A tryptophan on an open strand edge marks this site on the target, a NUDIX hydrolase, amid a surface rich in arginines.

Target sequence: MRVEPRRAASLPAGLRRRPYCGKVPVPTPAPPEGRPPVRPTLRRVDETSAGGLVLDRLGPTARGALIGRMDRRGRLLWSLPKGHVEKGEAEPETAVREVAEETGIRGTVVGKLGAIDFWFVADGRRVHKTVHHYLLVADDPVHGLELSDADVEVSEVAWVPLAELAGRLAYADERRLLERVPALLAETA

The starting design, a 63-residue minibinder with two helices and four strands: MEWLEDEVKGRDYYTVEDKQGLEWEIFIKEETGEAIVLPEDGRYYKFIAKDEDPLEKALEIIN

The predicted pose of the binder on its target:
Amino acid sequence: MRVEPRRAASLPAGLRRRPYCGKVPVPTPAPPEGRPPVRPTLRRVDETSAGGLVLDRLGPTARGALIGRMDRRGRLLWSLPKGHVEKGEAEPETAVREVAEETGIRGTVVGKLGAIDFWFVADGRRVHKTVHHYLLVADDPVHGLELSDADVEVSEVAWVPLAELAGRLAYADERRLLERVPALLAETA
Amino acid sequence: MEWLEDEVKGRDYYTVEDKQGLEWEIFIKEETGEAIVLPEDGRYYKFIAKDEDPLEKALEIIN
């Protein structure tokens, strides 16, 4: 006989099934009186951003620049620099500009790492954000990291050895972008 | 974050801490394969699992 819950017997380590207690964001207080659809009323917008990983050199001893942002619990979360693609700007140009703005390092595009997407809510809108990531190499490897005063969300910047990047990055989708790095380095593009 | 409550109400609910110590919430509607996955930083991921286990796909997003 098949039970109603399809996975009640066991769960992967660290995963806990829980009663829902509320406090997840509510899209609107106005439930539909009629019939479907009763989905949230927040307007969807699409945003495109670009950024990437700048290496101080090409090769296995390279270090990449990461930015750190404090979360609501005071934890420093490491991620790749990125920002909105401006009108009239191509994605690789945005990547170069945003990496420079957030880390102080001007670089040249080696190739594309990939794209990731996620959602968030801002200003009463549901935002679907797509971020195109590029691999860059620093134009001047002796130039030091500079924390941007204009981006108050960024609390720290650091050079991180290539082998340690996956352990430092907060999000799995950004960690998966790193899988492309060996192939791009081998192409010597 | 109150704007998702109607979407997640009544779904199976899970929490997990990833290897970086970030806490995630997972909401799954088993009947449709719909899932919403949220880290604690305000972003969220949303998909419909058609020919795969929605919980396994959520864990791939997290890990």
């Amino acid at each position: 006989m098949r039970v109603e819950p399809r996975r009640a017997a066991s769960l992967p380590a660290g995963l806990r099934r829980r009663p829902y207690c509320g406090k997840v964001p509510v899209p609107t207080p106005a439930p539909p009186e009629g019939r479907p659809p009763v989905r949230p009323t927040l307007r969807r917008v699409d945003e495109t951003s670009a950024g990437g990983l700048v290496l101080d050199r090409l090769g296995p001893t390279a270090r990449g620049a990461l930015i750190g942002r404090m979360d609501r619990r005071g934890r420093l979360l490491w991620s790749l620099p990125k920002g909105h693609v401006e009108k009239g700007e191509a994605e690789p140009e945005t990547a170069v500009r945003e990496v420079a703005e957030e880390t102080g390092i001007r670089g040249t595009v080696v190739g594309k790492l990939g794209a990731i997407d996620f959602w968030f809510v801002a200003d009463g809108r549901r935002v679907h954000k797509t971020v195109h990531h590029y691999l860059l190499v620093a134009d001047d490897p002796v130039h030091g990291l500079e924390l941007s005063d204009a981006d108050v969300e960024v609390s720290e910047v650091a050079w991180v050895p290539l082998a340690e990047l996956a352990g430092r990055l907060a999000y799995a989708d950004e960690r998966r972008l790193l899988e492309r790095v060996p192939a791009l380095l081998a192409e010597t593009a | 974050m109150e704007w998702l409550e109607d979407e997640v109400k009544g779904r199976d609910y899970y929490t997990v801490e990833d290897k970086q110590g970030l806490e995630w919430e997972i909401f799954i509607k088993e009947e449709t394969g719909e899932a919403i996955v949220l880290p604690e930083d305000g972003r969220y991921y949303k998909f419909i699992a058609k020919d795969e286990d929605p919980l396994e796909k959520a864990l791939e997003i997290i890990n």

All structures here are computed, and each verdict on binding is a prediction drawn from a modelled interface, not a measurement. Every candidate changes the binder and is compared with the parent sequence, meaning the best design so far.

What does p.Glu17Leu/p.Pro54Gly do? Binder Glu17, in the first strand, only grazes target Gly14, and binder Pro54, in the second helix, grazes target Arg7. The candidate is a far poorer predicted binder, with no reliable placement on the target. Such faint contacts do not explain the loss, although glycine may loosen the helix.

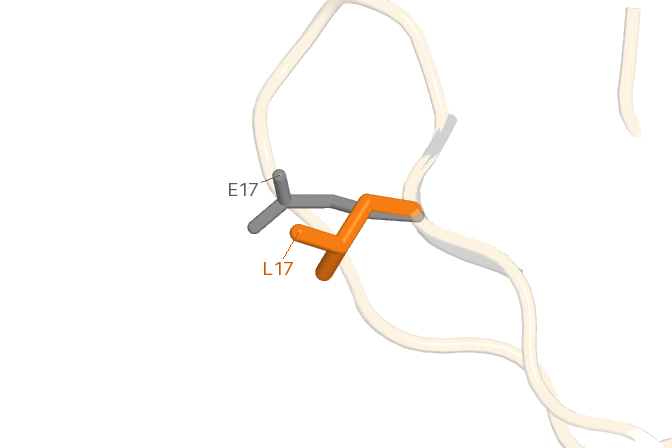
The site of p.Glu17Leu, with the old side chain gray and the new one orange; target residues, blue in other close-ups, are too distant to appear. The close-ups each come from a single predicted structure, whose polar contacts are dashed; some don't hold up in repeat predictions, and the text doesn't count them.

How does p.Glu5Met/p.Pro54Asp fare? Glu5, in the binder's first helix, hydrogen-bonds to target Tyr20, while binder Pro54 brushes target Arg7. The pair is predicted to be very harmful, and the binder's position becomes uncertain. Methionine cannot replace that hydrogen bond, but both candidates so far also remove Pro54, so either change could be responsible.

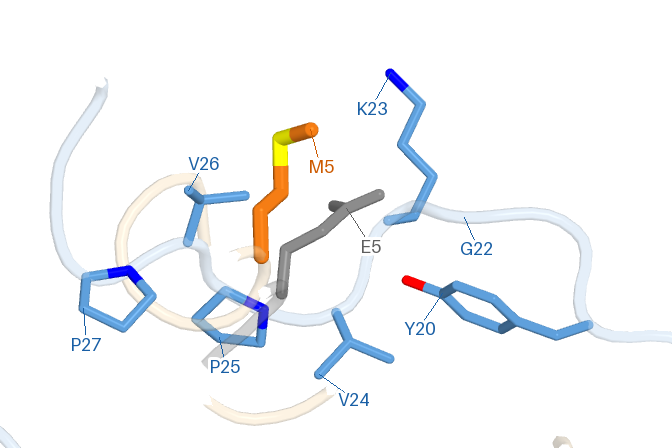
The change p.Glu5Met, overlaid on the parent's pose, with target Tyr20 and Gly22 through Pro27.

What comes of p.Val16Thr/p.Gln20Met? Binder Val16, in the first strand, rests on target Leu15, and the binder's loop residue Gln20 skims several target residues, including Gly167 and Ala170. This is a better predicted binder and becomes the parent sequence. Thr16 keeps the Leu15 contact and adds a hydrogen bond to the backbone of target Gly14, while Met20 settles against Gly167 and Ala170. A hydroxyl on a valine-sized side chain and a flexible nonpolar group may both contribute.

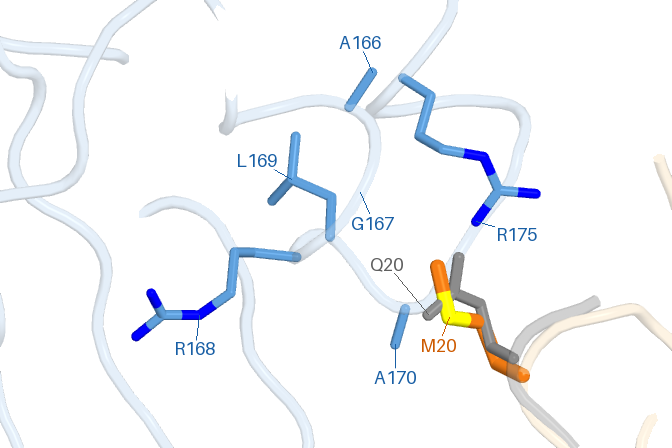
The change p.Gln20Met beside target Ala166 through Ala170 and Arg175.

What happens with p.Tyr44Glu? Tyr44, in the binder's fourth strand, pairs its backbone with the site's tryptophan, Trp119, and lies against both that residue and target Phe120. The change is predicted to be very harmful, leaving no dependable bound arrangement. This aromatic patch probably needs a ring to cover it, and a carboxylate is a poor substitute even on an arginine-rich target.

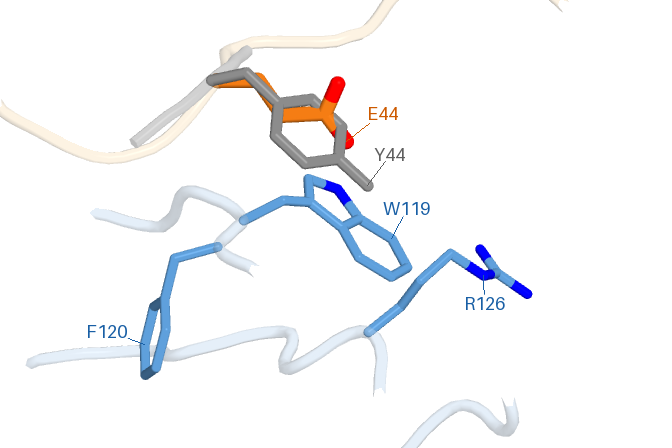
The change p.Tyr44Glu, overlaid on the parent's pose, with target Trp119, Phe120 and Arg126.

Where does p.Glu5Tyr/p.Glu31Tyr lead? Binder Glu5 hydrogen-bonds to target Tyr20 and the backbone of target Lys23, whereas Glu31, in a binder loop, has no lasting partner. The result is a poorer predicted binder. Tyr5 merely brushes target Tyr20 and Arg39, and Tyr31 finds no steady contact. The lost hydrogen bonds are a plausible cause, as is removing two negative charges near so many arginines.

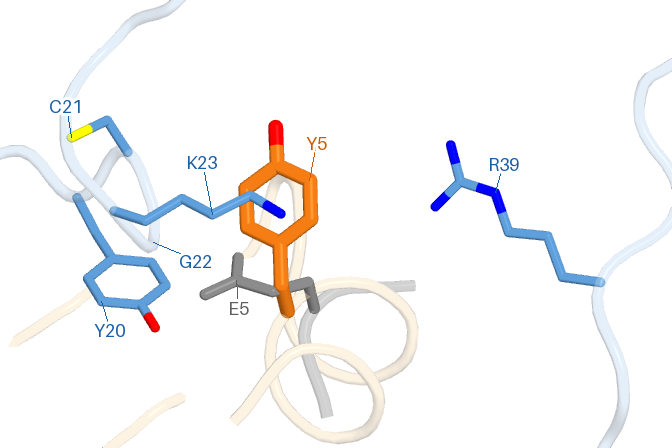
The change p.Glu5Tyr with target Tyr20 through Lys23 and Arg39.

What about p.Glu5Asp/p.Tyr13Asn? Binder Glu5 holds those same hydrogen bonds, and Tyr13, in the first strand, pairs backbones with target Arg18 while covering target Arg18, Pro19 and Tyr20. Together the changes are predicted to be harmful. Asp5 keeps the charge but makes no steady contact, and Asn13 retains only the Arg18 interactions. Both side chains seem too short, though their effects cannot be separated.

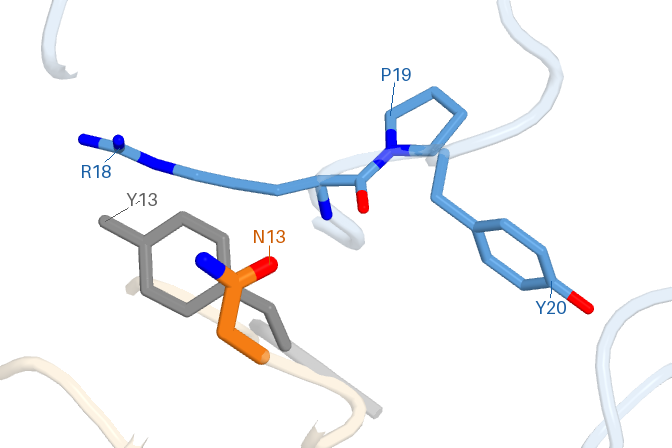
The change p.Tyr13Asn beside target Arg18, Pro19 and Tyr20.

How does p.Trp3Tyr/p.Tyr44Phe compare? Trp3, in the binder's first helix, leans on target Leu42 and Val121, and binder Tyr44 sits on target Trp119 and Phe120. The pair is predicted to be helpful and is carried forward. Both new rings keep those partners, so neither the large indole nor the hydroxyl at 44 appears necessary. Elsewhere, binder Glu7 gains a salt bridge to target Arg126, and binder Glu30 and Asp53 to target Arg7, while some contacts with target Arg6 and Arg39 fade. Neither change alone can be credited.

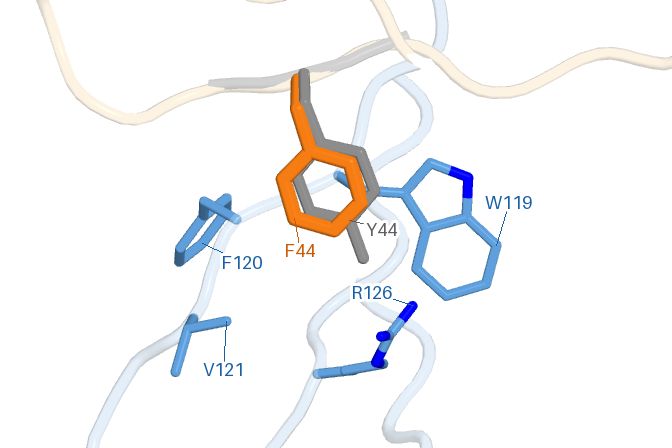
The change p.Tyr44Phe with target Trp119, Phe120, Val121 and Arg126.

What follows from p.Thr15Glu/p.Phe44Tyr? Binder Thr15, in the first strand, pairs backbones with target Arg16 and both touches and hydrogen-bonds to target Arg18, while binder Phe44 covers the aromatic patch. The combination is predicted to be harmless but no improvement, so the parent sequence stays. Glu15 forms salt bridges to both arginines, Tyr44 keeps the ring's contacts, and binder Glu7 loses its bridge to target Arg126. Either both changes matter little or they offset each other.

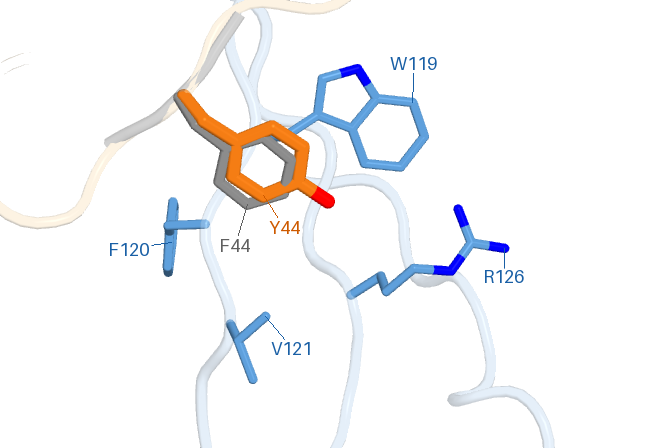
The change p.Phe44Tyr with target Trp119, Phe120, Val121 and Arg126.

What is the effect of p.Tyr13Phe/p.Ile28Phe? Binder Tyr13 spans target Arg18 through Tyr20, and Ile28, in the second strand, just reaches target Arg7. This candidate is a poorer predicted binder. Phe13 loses target Pro19, Phe28 has no stable partner, and the salt bridges from binder Glu30 and Asp53 to Arg7 disappear. The missing hydroxyl may matter, or the bulkier residue at 28 may displace its neighbours.

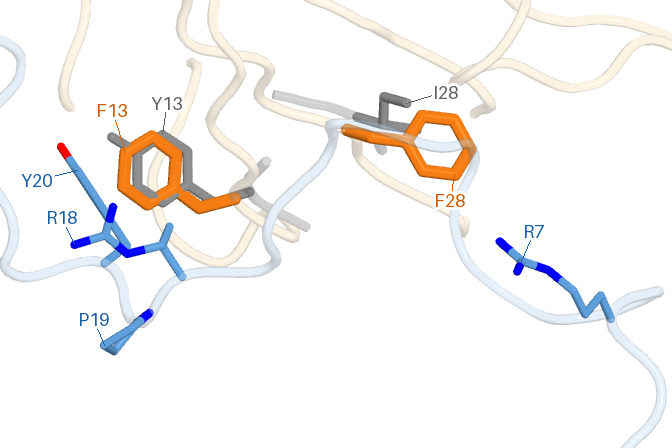
The changes p.Tyr13Phe/p.Ile28Phe with target Arg7, Arg18, Pro19 and Tyr20.

And p.Pro39Leu? Pro39, in the binder's third strand, lies against target Tyr171. The candidate is a far better predicted binder and becomes the parent sequence. Leu39 meets the same tyrosine, and binder Glu31 gains a salt bridge to target Arg6, although binder Trp24 loses its packing against Tyr171 and binder Asp41 its hydrogen bond to it. The contacts alone do not explain so large a gain. Leucine may fit the ring more closely, and its backbone, which unlike proline's can donate a hydrogen bond, may suit a strand better.

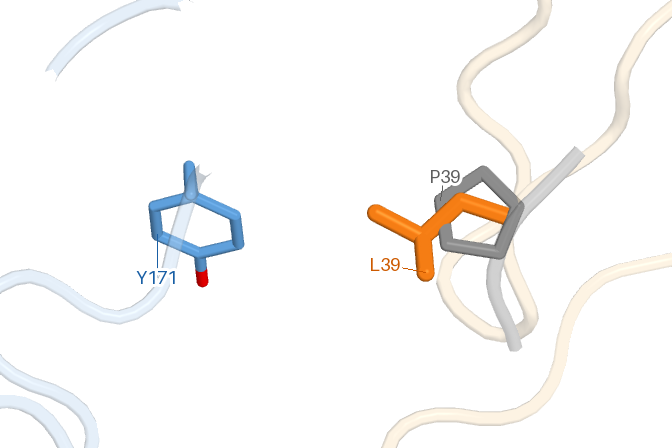
The change p.Pro39Leu beside target Tyr171.

How does p.Tyr13Lys/p.Asp41Glu turn out? Binder Tyr13 now contacts target Arg18 and Tyr20, and Asp41, in a binder loop, grazes target Tyr171. These changes are predicted to be very harmful. Lys13 loses the backbone pairing and only skims target Arg18 and Pro19, Glu41 has no steady contact, and binder Tyr14 and Thr15 each lose an interaction. The first strand appears to loosen, perhaps partly because lysine puts a positive charge beside arginine.

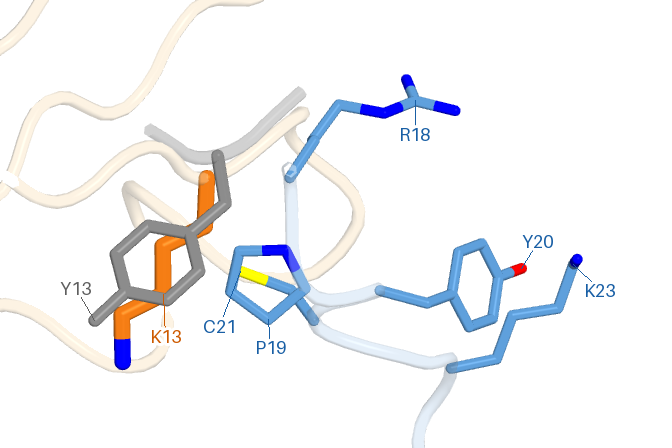
The change p.Tyr13Lys with target Arg18 through Cys21 and Lys23.

What does p.Thr15Glu do alone? Binder Thr15 pairs with the backbone of target Arg16 and hydrogen-bonds to target Arg18. The change is predicted to be harmless, without benefit, and is not kept. Glu15 preserves the pairing and trades the hydrogen bond for a salt bridge with Arg18, apparently an even exchange.

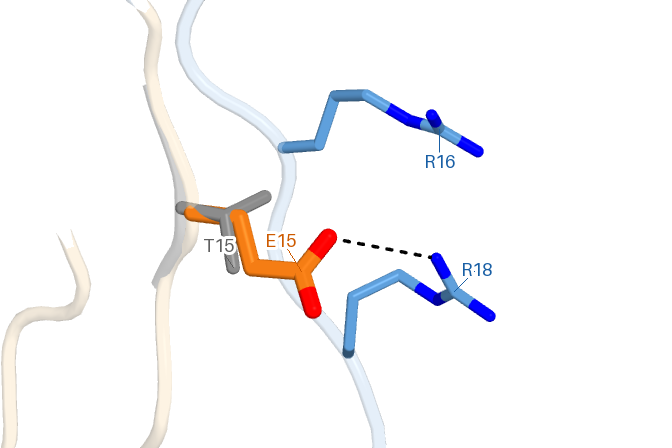
The change p.Thr15Glu beside target Arg16 and Arg18.

And p.Tyr13Lys alone? Binder Tyr13 pairs backbones with target Arg18 and rests on it and on target Tyr20. The candidate is a poorer predicted binder, though the drop is smaller than with p.Asp41Glu alongside. Lys13 holds on to Arg18 but loses Tyr20, as asparagine does, suggesting that a ring is needed to span both.

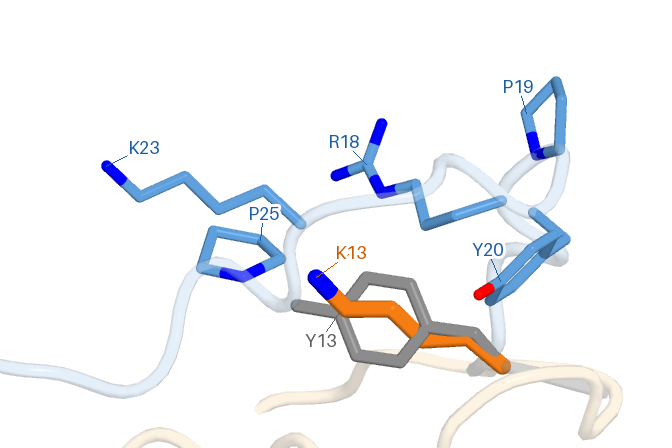
The change p.Tyr13Lys with target Arg18 through Tyr20, Lys23 and Pro25.

What does p.Ile48Thr bring? Ile48, in the binder's fourth strand, makes no lasting contact with the target. The change is predicted to be neutral, and the parent sequence stands. Thr48 has no steady partner either, which probably explains the indifference.

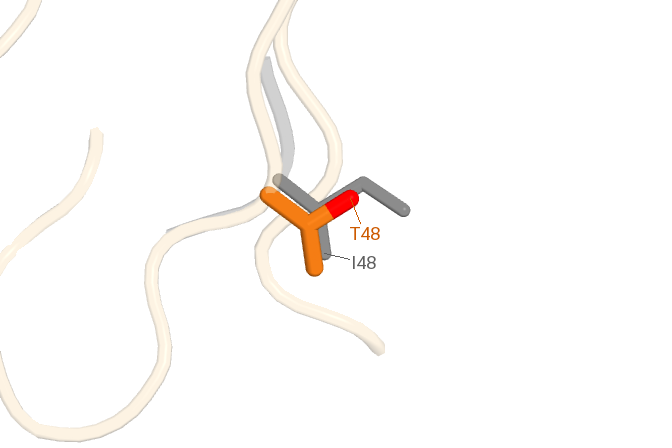
The site of p.Ile48Thr, with no target residue near enough to draw.

What results from p.Thr15Glu/p.Asp41Glu? Binder Thr15 engages target Arg16 and Arg18, and binder Asp41 lightly touches target Tyr171. The pair is predicted to be harmful. Glu15 forms salt bridges to both arginines but no longer lies against Arg18, while Glu41 comes close to the like charge of target Asp71. Since p.Thr15Glu alone is harmless, p.Asp41Glu is the likelier cause, and it also deepens the loss with Lys13. Repulsion may contribute, but that earlier candidate shows no such approach to Asp71.

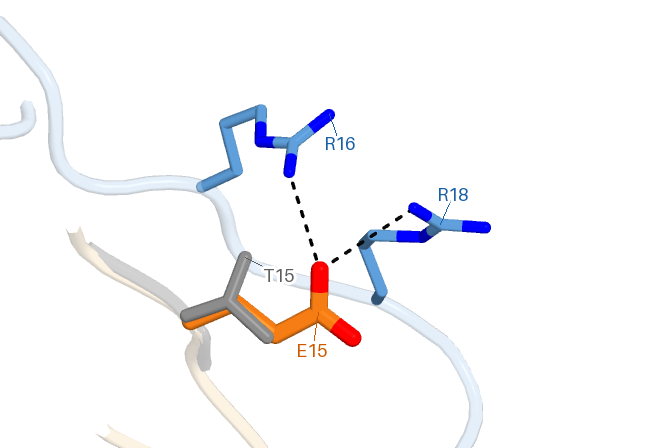
The change p.Thr15Glu with target Arg16 and Arg18.

Which design comes out best? It carries p.Trp3Tyr/p.Val16Thr/p.Gln20Met/p.Pro39Leu/p.Tyr44Phe and is a far better predicted binder than the start.

Its sequence: MEYLEDEVKGRDYYTTEDKMGLEWEIFIKEETGEAIVLLEDGRFYKFIAKDEDPLEKALEIIN

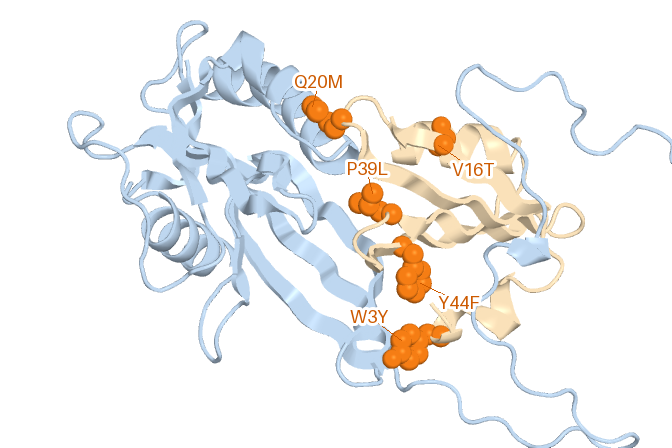
The final complex, with the target pale blue, the binder pale orange and side chains that differ from the start as orange spheres.

What, then, does this target want from a binder? The predictions favor backbone pairing in two places, each backed by an aromatic ring. Binder positions 13 and 15 pair with target Arg18 and Arg16, with tyrosine preferred at 13 and either threonine or glutamate at 15. Binder position 44 pairs with target Trp119 and accepts phenylalanine or tyrosine. Leucine at binder position 39, against target Tyr171, gives the clearest single gain. Binder Tyr3, Thr16 and Met20 are favored too, though each arrives alongside another change, and acidic binder residues meet the target's arginines around these contacts.

The predictions disfavor replacing the rings at binder positions 13 and 44 with charged side chains, and lengthening binder Asp41 to glutamate. Binder Glu5 and Pro54 also seem worth keeping, although that evidence comes only from paired changes.